A nanobody against bacterial ribosomal protein uL22

The starting design is a 125-residue nanobody that sits with all three CDR loops against a mostly helical face of uL22, a protein of the bacterial large ribosomal subunit.

Target sequence: MESQAKSRFLRTSPLKMRRVLNQIKGQNVELALNYLHFSPKRSADFIEKALRSAVANFFESYEGKKITTHDLYIKHVRVDGGPALRRFRPMSMGRVGRIRRRTSHLTIVIEDKVKE

Starting design: EVQLVESGGGVVQPGRSLRLSCAASGFSIKVFAMHWVRQAPGKGLEWIGNIDYKGKTNYNPSLKSLVTISRDDSTNTLYLQMNSLRAEDTAIYYCARDMIGGDRDPSDLRALDYWGKGTLVTVSS

This is the structural model for those sequences.
């Protein structure tokens, strides 16, 4: 059995997201949550929220009693680029600069690894 | 090894207050939501409330004015403060660990992977 969660328009770049995701893909959900919770990176907070949502979704649809949170593993992670946000900033000498801030769309899929 | 050990139970007079403790070991209480659940003699489990991994508390509406849940991350300990105790509050009180957090259906106990052995609270004159 598997479940997923999606988070869209996250205010962090896909590159920053992927750096954190590479540390957790394929791991047990408990180990991944511990890593994410103590990470100082903003991307880890977004990923942690999405991972907890995927776990909640799993137990919403799961009707048995054999599987617990210890049996859940990260099967698949995906980051897509979202729309860039443009902002104005004052610069030296009276100039106004434009910056682009990238956003991300995150998908996390988890599965159980309990054989029946 | 994950362990949850409740303490602070005992016999208490009606109208008094009591604070229960749950000492956690083998994991950091900061990473998980923690729940209090009780079972009165001959009754089913009743969810009291939780504190999620961000420190937000949620309570059973029927108990909200009587209980307070808190935690101390430095001692890895969960607390339940109960006020104005009544005879119907007599029960075994359990703490339990939850990976999901506070927004899930409290009647769904399948996400509670570790439970303490419980501590008995008896409210009697």
């Amino acid at each position: 059995m598997e479940s997923q969660a999606k988070s869209r328009f996250l205010r962090t770049s896909p590159l920053k997201m992927r750096r954190v995701l590479n540390q957790i893909k394929g791991q047990n959900v408990e180990l991944a949550l511990n890593y994410l919770h103590f990470s100082p990176k903003r991307s880890a907070d977004f990923i942690e929220k999405a991972l907890r949502s995927a776990v909640a979704n799993f137990f919403e649809s799961y009707e048995g009693k054999k599987i617990t949170t210890h049996d859940l593993y990260i099967k698949h992670v995906r980051v897509d680029g979202g729309p860039a946000l443009r902002r104005f900033r004052p610069m030296s000498m009276g100039r106004v600069g434009r910056i682009r801030r990238r956003t991300s769309h995150l998908t996390i899929v988890i599965e159980d690894k309990v054989k029946e | 090894e994950v362990q949850l050990v409740e303490s602070g139970g005992g016999v208490v007079q009606p109208g008094r207050s009591l604070r229960l403790s749950c000492a956690a070991s083998g994991f950091s209480i900061k990473v998980f939501a923690m729940h209090w659940v009780r079972q009165a003699p001959g009754k089913g489990l009743e969810w009291i409330g939780n504190i999620d991994y961000k420190g937000k508390t949620n309570y059973n509406p029927s108990l909200k004015s009587l209980v307070t849940i808190s935690r101390d991350d430095s001692t890895n300990t969960l607390y339940l403060q109960m006020n104005s105790l009544r005879a119907e509050d007599t029960a075994i009180y359990y703490c339990a660990r939850d990976m999901i957090g506070g927004d899930r259906d409290p009647s769904d106990l399948r996400a509670l992977d570790y439970w303490g052995k419980g501590t008995l609270v008896t409210v009697s004159s």

Residues are numbered sequentially along each chain, with no antibody numbering scheme. The binder's CDR1 lies over target residues E30, L33, N34, H37 and F38, and its CDR2 rests on E48 and R52. CDR3 reaches from target E30 across R52, V55 and A56 to T69 and H70. None of these binders has been made or tested, and all structures and binding effects are predictions.

Each trial is compared with the working design, meaning the best design so far, which at first is the starting design. Mutations are always in the binder.

Trial 1. S28→N changes a CDR1 serine that rests against target F38. With it in place, the binder is predicted to outbind the starting design, and the mutation is kept. N28 still meets F38, and its larger amide may cover the ring better. CDR3 also shifts, with binder R97 gaining a hydrogen bond to target T69, so the benefit need not be local.

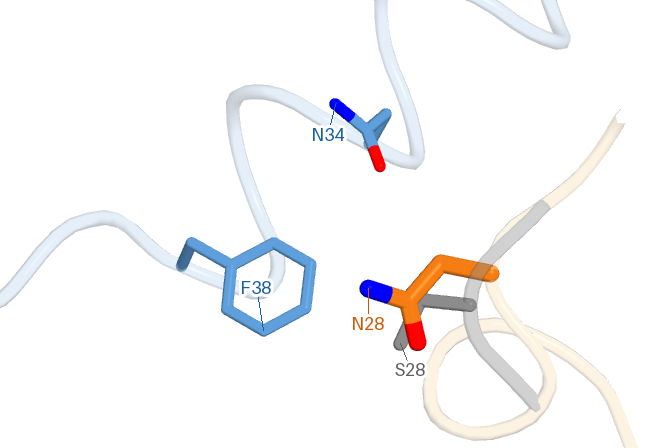
S28→N beside target N34 and F38, with the old side chain in gray, the new one in orange and target residues in blue. Each close-up shows one of several predicted models, with close polar atoms joined by dashes; the text follows the consensus of the predictions, so the two can differ.

Trial 2. I100→G removes a CDR3 side chain that now lies against target A56 and F59, at a position whose backbone hydrogen-bonds to R52. The predicted effect on binding is favorable, and G100 joins the working design. The glycine only grazes target R52 and V55, but binder M99 gains a backbone hydrogen bond to R52 and contact with L72. Losing the branched side chain probably lets the loop settle better against the helix.

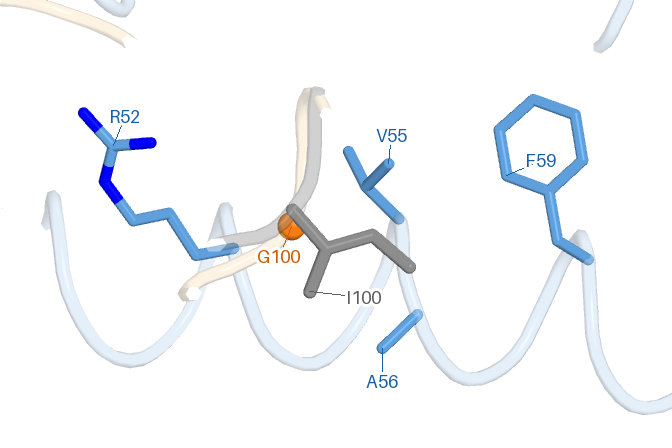
I100→G with target R52, V55, A56 and F59.

Trial 3. K30→S shortens a CDR1 lysine that leans on target F38 and hydrogen-bonds to H37 through the backbone. Predicted binding moves downward, so K30 stays. Serine keeps the backbone bond but loses F38, and binder R104 loses a hydrogen bond to target N57. The lysine's long hydrocarbon stem may supply packing that serine does not replace in this pose.

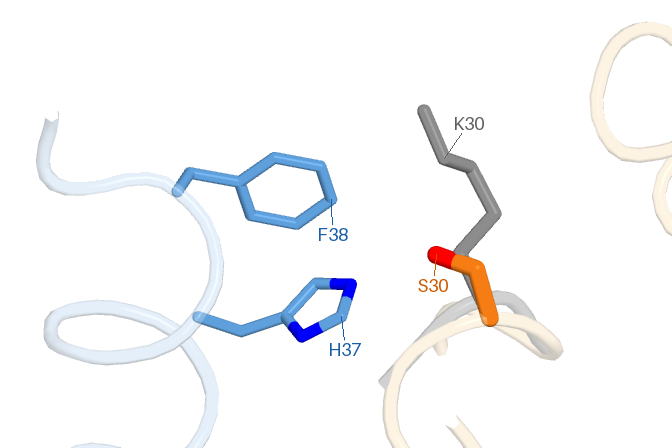
K30→S with target H37 and F38.

Trial 4. D105→R reverses the charge of a CDR3 residue that has no stable contact with the target. The modeled complex suggests looser binding, and the mutation is dropped. Arginine finds no partner either, while neighboring R104 loses its contacts with target A56 and N57. An indirect disturbance of this version of the loop is a possible cause.

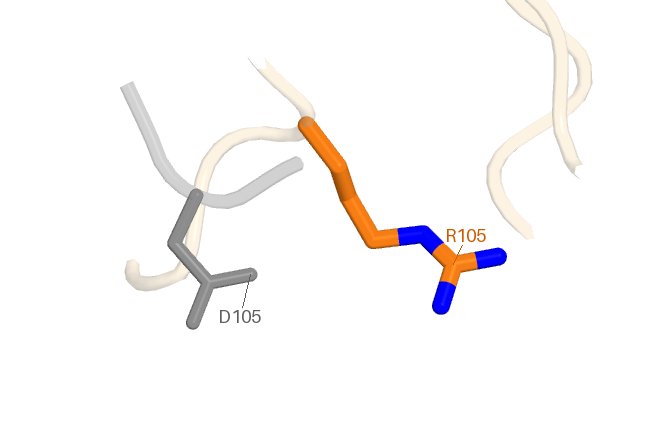
D105→R, with the old binder laid onto the new pose and no target residue near enough to draw.

Trial 5. M99→N + G102→I changes two CDR3 positions. M99 touches target V55 and L72 and has a backbone hydrogen bond to R52, while G102 makes no lasting contact. In the model the pair stabilizes the complex, and both mutations are carried forward. N99 lies against target F59 and forms a backbone hydrogen bond to T69. I102 packs along target K49 and R52 and bonds to R52 backbone to backbone. Elsewhere, binder F32 gains contact with target L33, and binder D113 and Y114 engage T68. Isoleucine plausibly suits the nonpolar stems of the two basic residues, but this trial alone cannot divide the credit.

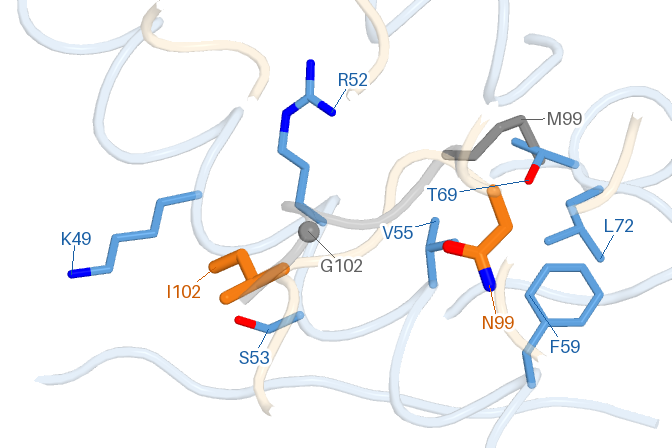
M99→N + G102→I with target K49, R52, S53, V55, F59, T69 and L72.

Trial 6. K30→S + S107→G replaces the lysine that contacts target H37 and F38, along with a CDR3 serine that has no regular partner. The modeled binder appears to match the working design, which is left unchanged. S30 keeps the backbone bond to H37 and this time adds packing and another hydrogen bond there, while G107 stays unengaged. The closer fit to H37 may offset the loss of F38. The difference from trial 3 could stem from S107→G or from the changes made in trial 5.

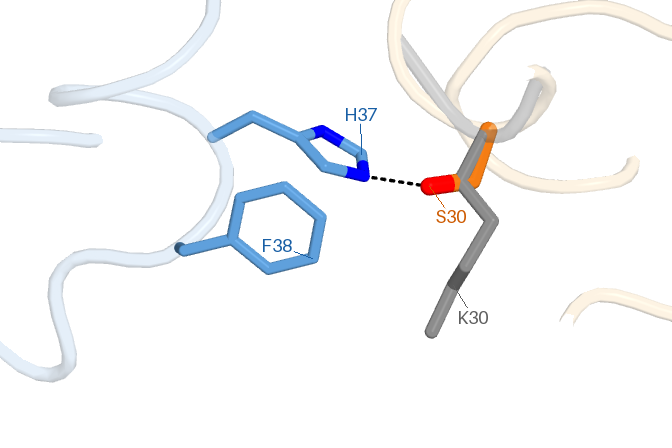
K30→S, one mutation of the pair, with target H37 and F38.

Trial 7. K30→V + V31→Y alters adjacent CDR1 residues. K30 meets target H37 and F38, while V31 nestles among L33, N34, H37 and F38 and makes a backbone hydrogen bond to R52. The computed effect is strongly unfavorable, and neither mutation is kept. The binder cannot be placed reliably, so its new contacts are unknown. Tyrosine may be too large for the space valine fills, though K30→V could also contribute.

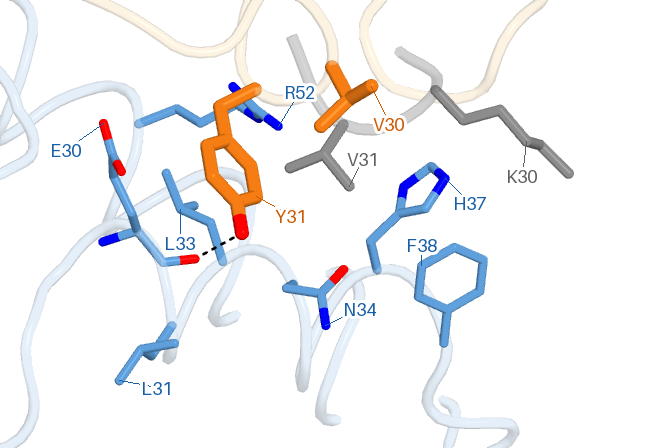
K30→V + V31→Y with target E30, L31, L33, N34, H37, F38 and R52.

Trial 8. R97→H replaces the CDR3 arginine that forms a salt bridge with target E30. Predicted binding falls sharply, so R97 stays. Histidine makes no sustained contact, and the salt bridge between binder R104 and target E60 also disappears. Being shorter and mostly neutral, histidine probably lacks both the reach and the charge to pair with E30.

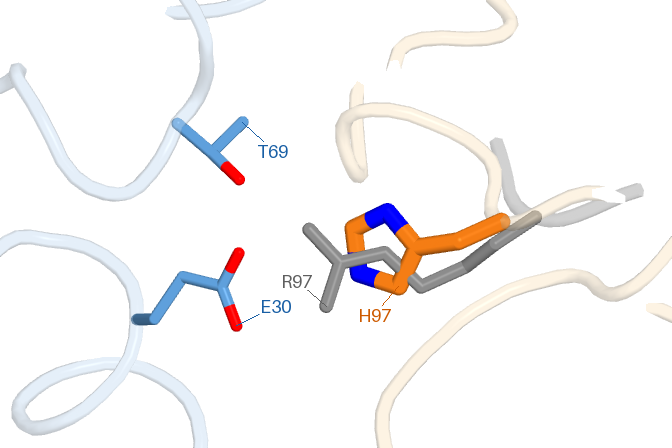
R97→H with target E30 and T69.

Trial 9. D103→N neutralizes a CDR3 aspartate with no stable target contact. The modeled complex suggests essentially unchanged binding, and the mutation is not adopted. Asparagine is equally unengaged and the other contacts hold, so the charge here seems to matter little.

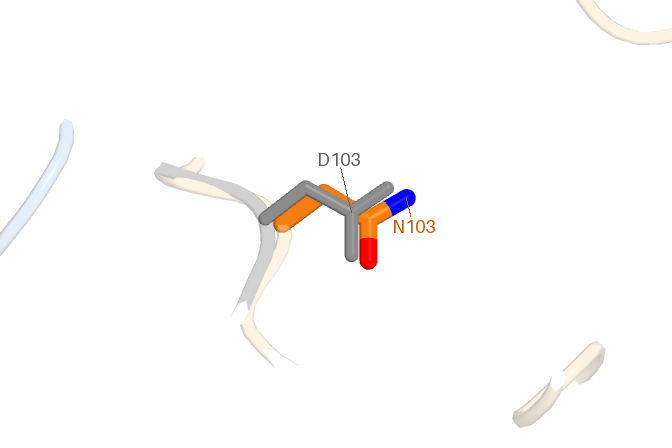
D103→N, with no target residue near enough to draw.

Trial 10. Y53→K + D113→L replaces the CDR2 tyrosine lying against target E48 and R52 and the CDR3 aspartate touching T68. When the pair is modeled, the complex is greatly destabilized, and both are discarded. No dependable pose emerges. Lysine removes a ring and could bring positive charge close to target R52, while leucine puts a nonpolar group by a polar patch. Either or both may be responsible.

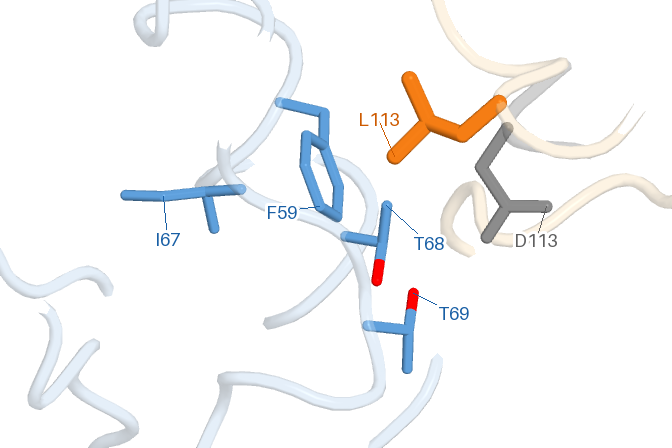
D113→L, with the variant laid onto the earlier design's pose, beside target F59, I67, T68 and T69.

Trial 11. I102→S puts a small polar residue where isoleucine lies along target K49 and R52 and bonds to the R52 backbone. The prediction is that this strongly disfavors complex formation, so I102 stays. Serine holds none of those contacts, and the backbone bonds from binder K30 to target H37 and from binder G100 to target R52 are lost too. Hydrophobic packing at 102 seems to anchor the loop, which suggests that isoleucine contributes to the gain in trial 5.

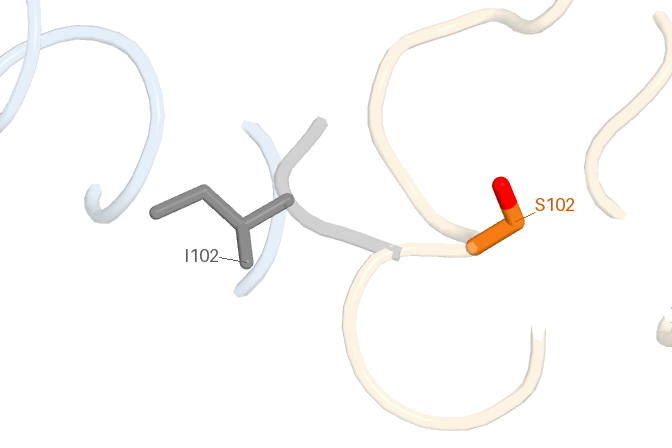
I102→S, with the old binder laid onto the new pose and no target residue close enough to show.

Trial 12. G100→L adds bulk at a glycine that, in the working design, makes a backbone hydrogen bond to target R52. With it in place, the binder is predicted to underperform by a wide margin, and G100 is retained. Leucine reaches target V55 but gives up the R52 bond, and CDR1 loses contacts with L33, H37 and F38. The side chain probably acts as a wedge, costing more across the interface than it gains locally.

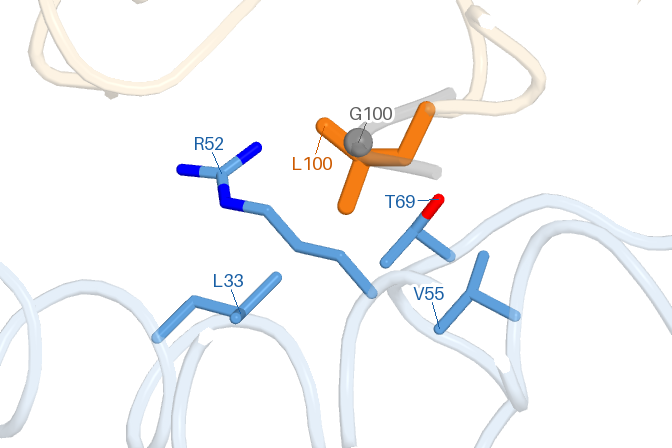
G100→L with target L33, R52, V55 and T69.

Trial 13. G26→A adds a methyl group to a CDR1 residue that just brushes target E30. The predicted effect is about neutral, and the working design stands. Alanine is similarly peripheral, which may explain the tolerance. Elsewhere, binder F32 gains contact with target T69, while binder R104 loses its salt bridge to E60.

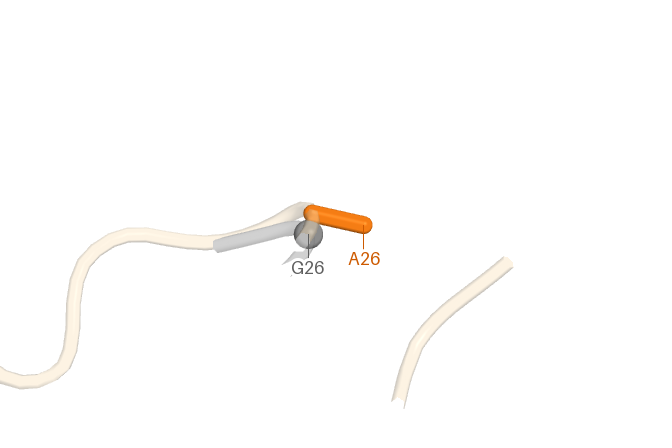
G26→A, with no target residue near enough to draw.

Trial 14. D113→N swaps the aspartate resting on target T68 for its amide. Predicted binding stays roughly level, so D113 remains. N113 keeps the T68 contact and adds hydrogen bonds to T69, including its backbone, and binder N99 picks up target V55. The added contacts do not explain the flat result, though exposed hydrogen bonds often just replace bonds to water.

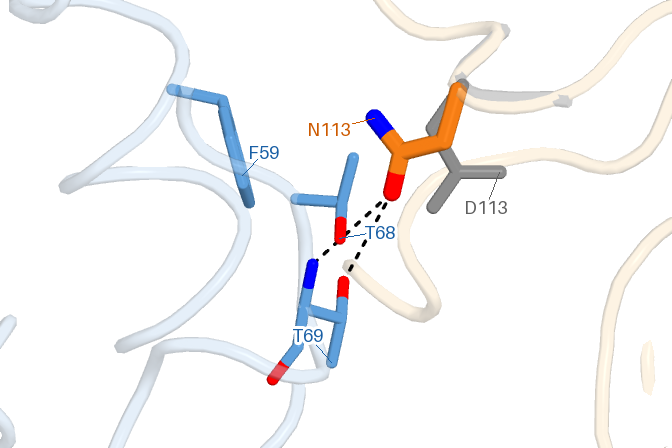
D113→N with target F59, T68 and T69.

Trial 15. D103→N + D105→R changes two CDR3 aspartates, neither in regular contact with the target. The modeled complex suggests little change in binding, and the pair is not kept. Neither new residue engages the target, and binder I102 loses contact with K49. The penalty from trial 4 does not recur, perhaps because of D103→N or because the loop now carries N99 and I102.

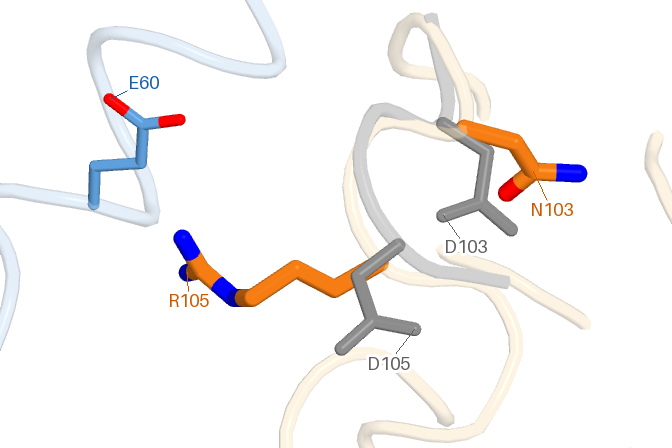
D103→N + D105→R with target E60.

Trial 16. Y53→L exchanges the ring lying against target E48 and R52 for a branched aliphatic side chain. In the model this severely destabilizes the complex, so Y53 stays. There is no trustworthy pose from which to read contacts. Hydrophobicity alone seems insufficient, and tyrosine's flat ring and polar tip probably suit these long charged side chains better. Losing tyrosine could therefore account for trial 10 as well.

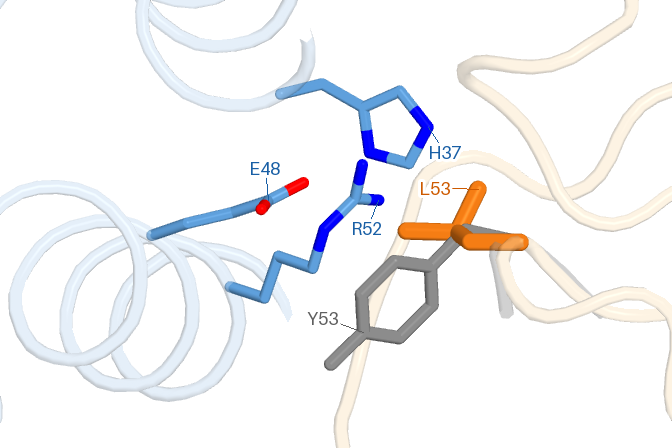
Y53→L, with the variant laid onto the earlier design's pose, beside target H37, E48 and R52.

Trial 17. G100→N places a polar side chain on the glycine whose backbone bonds to target R52. This is predicted to disfavor complex formation, and the mutation is dropped. N100 touches target L33 and hydrogen-bonds to R52, but binder F32 loses L33 and binder R104 loses its bridge to E60. The penalty is smaller than leucine's, yet glycine outperforms isoleucine, leucine and asparagine alike, suggesting tight space or a need for backbone flexibility.

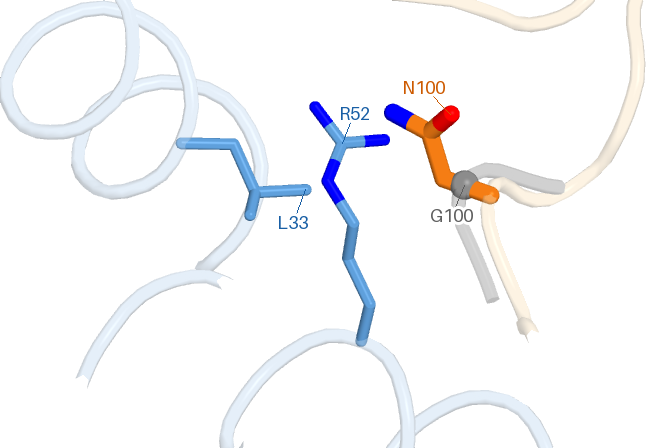
G100→N with target L33 and R52.

Trial 18. R97→N + I102→W replaces the arginine paired with target E30 and the isoleucine on K49 and R52. The pair is expected to disfavor complex formation heavily, and it is discarded. The model finds no convincing placement for the binder. Asparagine cannot form the salt bridge, and tryptophan may be too bulky for the helix surface, but their effects cannot be separated.

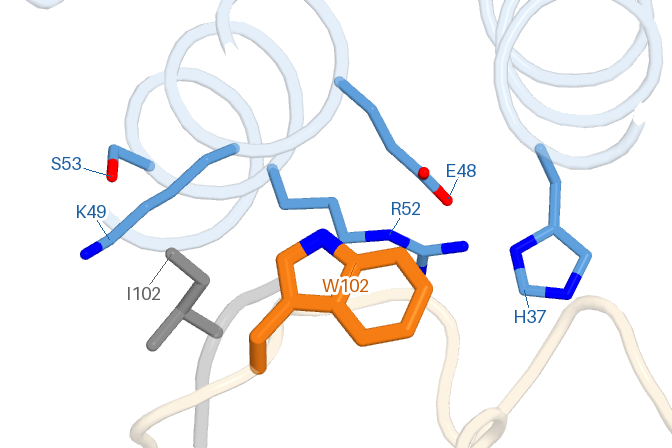
I102→W, with the variant laid onto the earlier design's pose, beside target H37, E48, K49, R52 and S53.

The best design overall is the one from trial 5, carrying S28→N + M99→N + I100→G + G102→I. It is predicted to bind far better than the starting design, and its interface is modeled with confidence.

Final design: EVQLVESGGGVVQPGRSLRLSCAASGFNIKVFAMHWVRQAPGKGLEWIGNIDYKGKTNYNPSLKSLVTISRDDSTNTLYLQMNSLRAEDTAIYYCARDNGGIDRDPSDLRALDYWGKGTLVTVSS

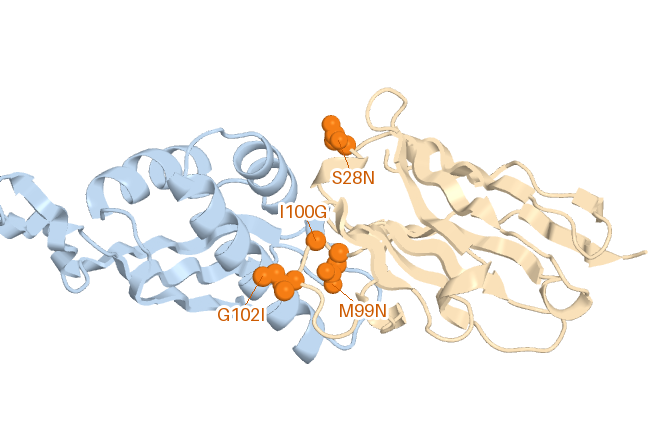
The whole final complex, with the target in pale blue, the binder in pale orange and side chains that differ from the start as orange spheres.

The predictions favor a binder built around target R52, which takes backbone hydrogen bonds from binder V31, G100 and I102. Around it they favor tyrosine at 53 against target E48 and R52, glycine at 100, and a hydrophobic side chain such as isoleucine at 102 along target K49 and R52. They also favor arginine at 97, long and positive enough to pair with target E30.

In CDR1, the favored arrangement has asparagine at 28 and lysine at 30 against target F38, with compact V31 among L33, N34, H37 and F38. In CDR3, N99 fits against target F59 and T69. The evidence for V31 and N99 comes only from paired mutations. Small changes at 26, 103 and 113 are tolerated without predicted gain, and the effects of serine at 30 and arginine at 105 depend on the surrounding sequence.

The predictions argue against adding a side chain at 100, making 102 small and polar, removing the ring at 53 or the charge at 97, and probably adding bulk at 31.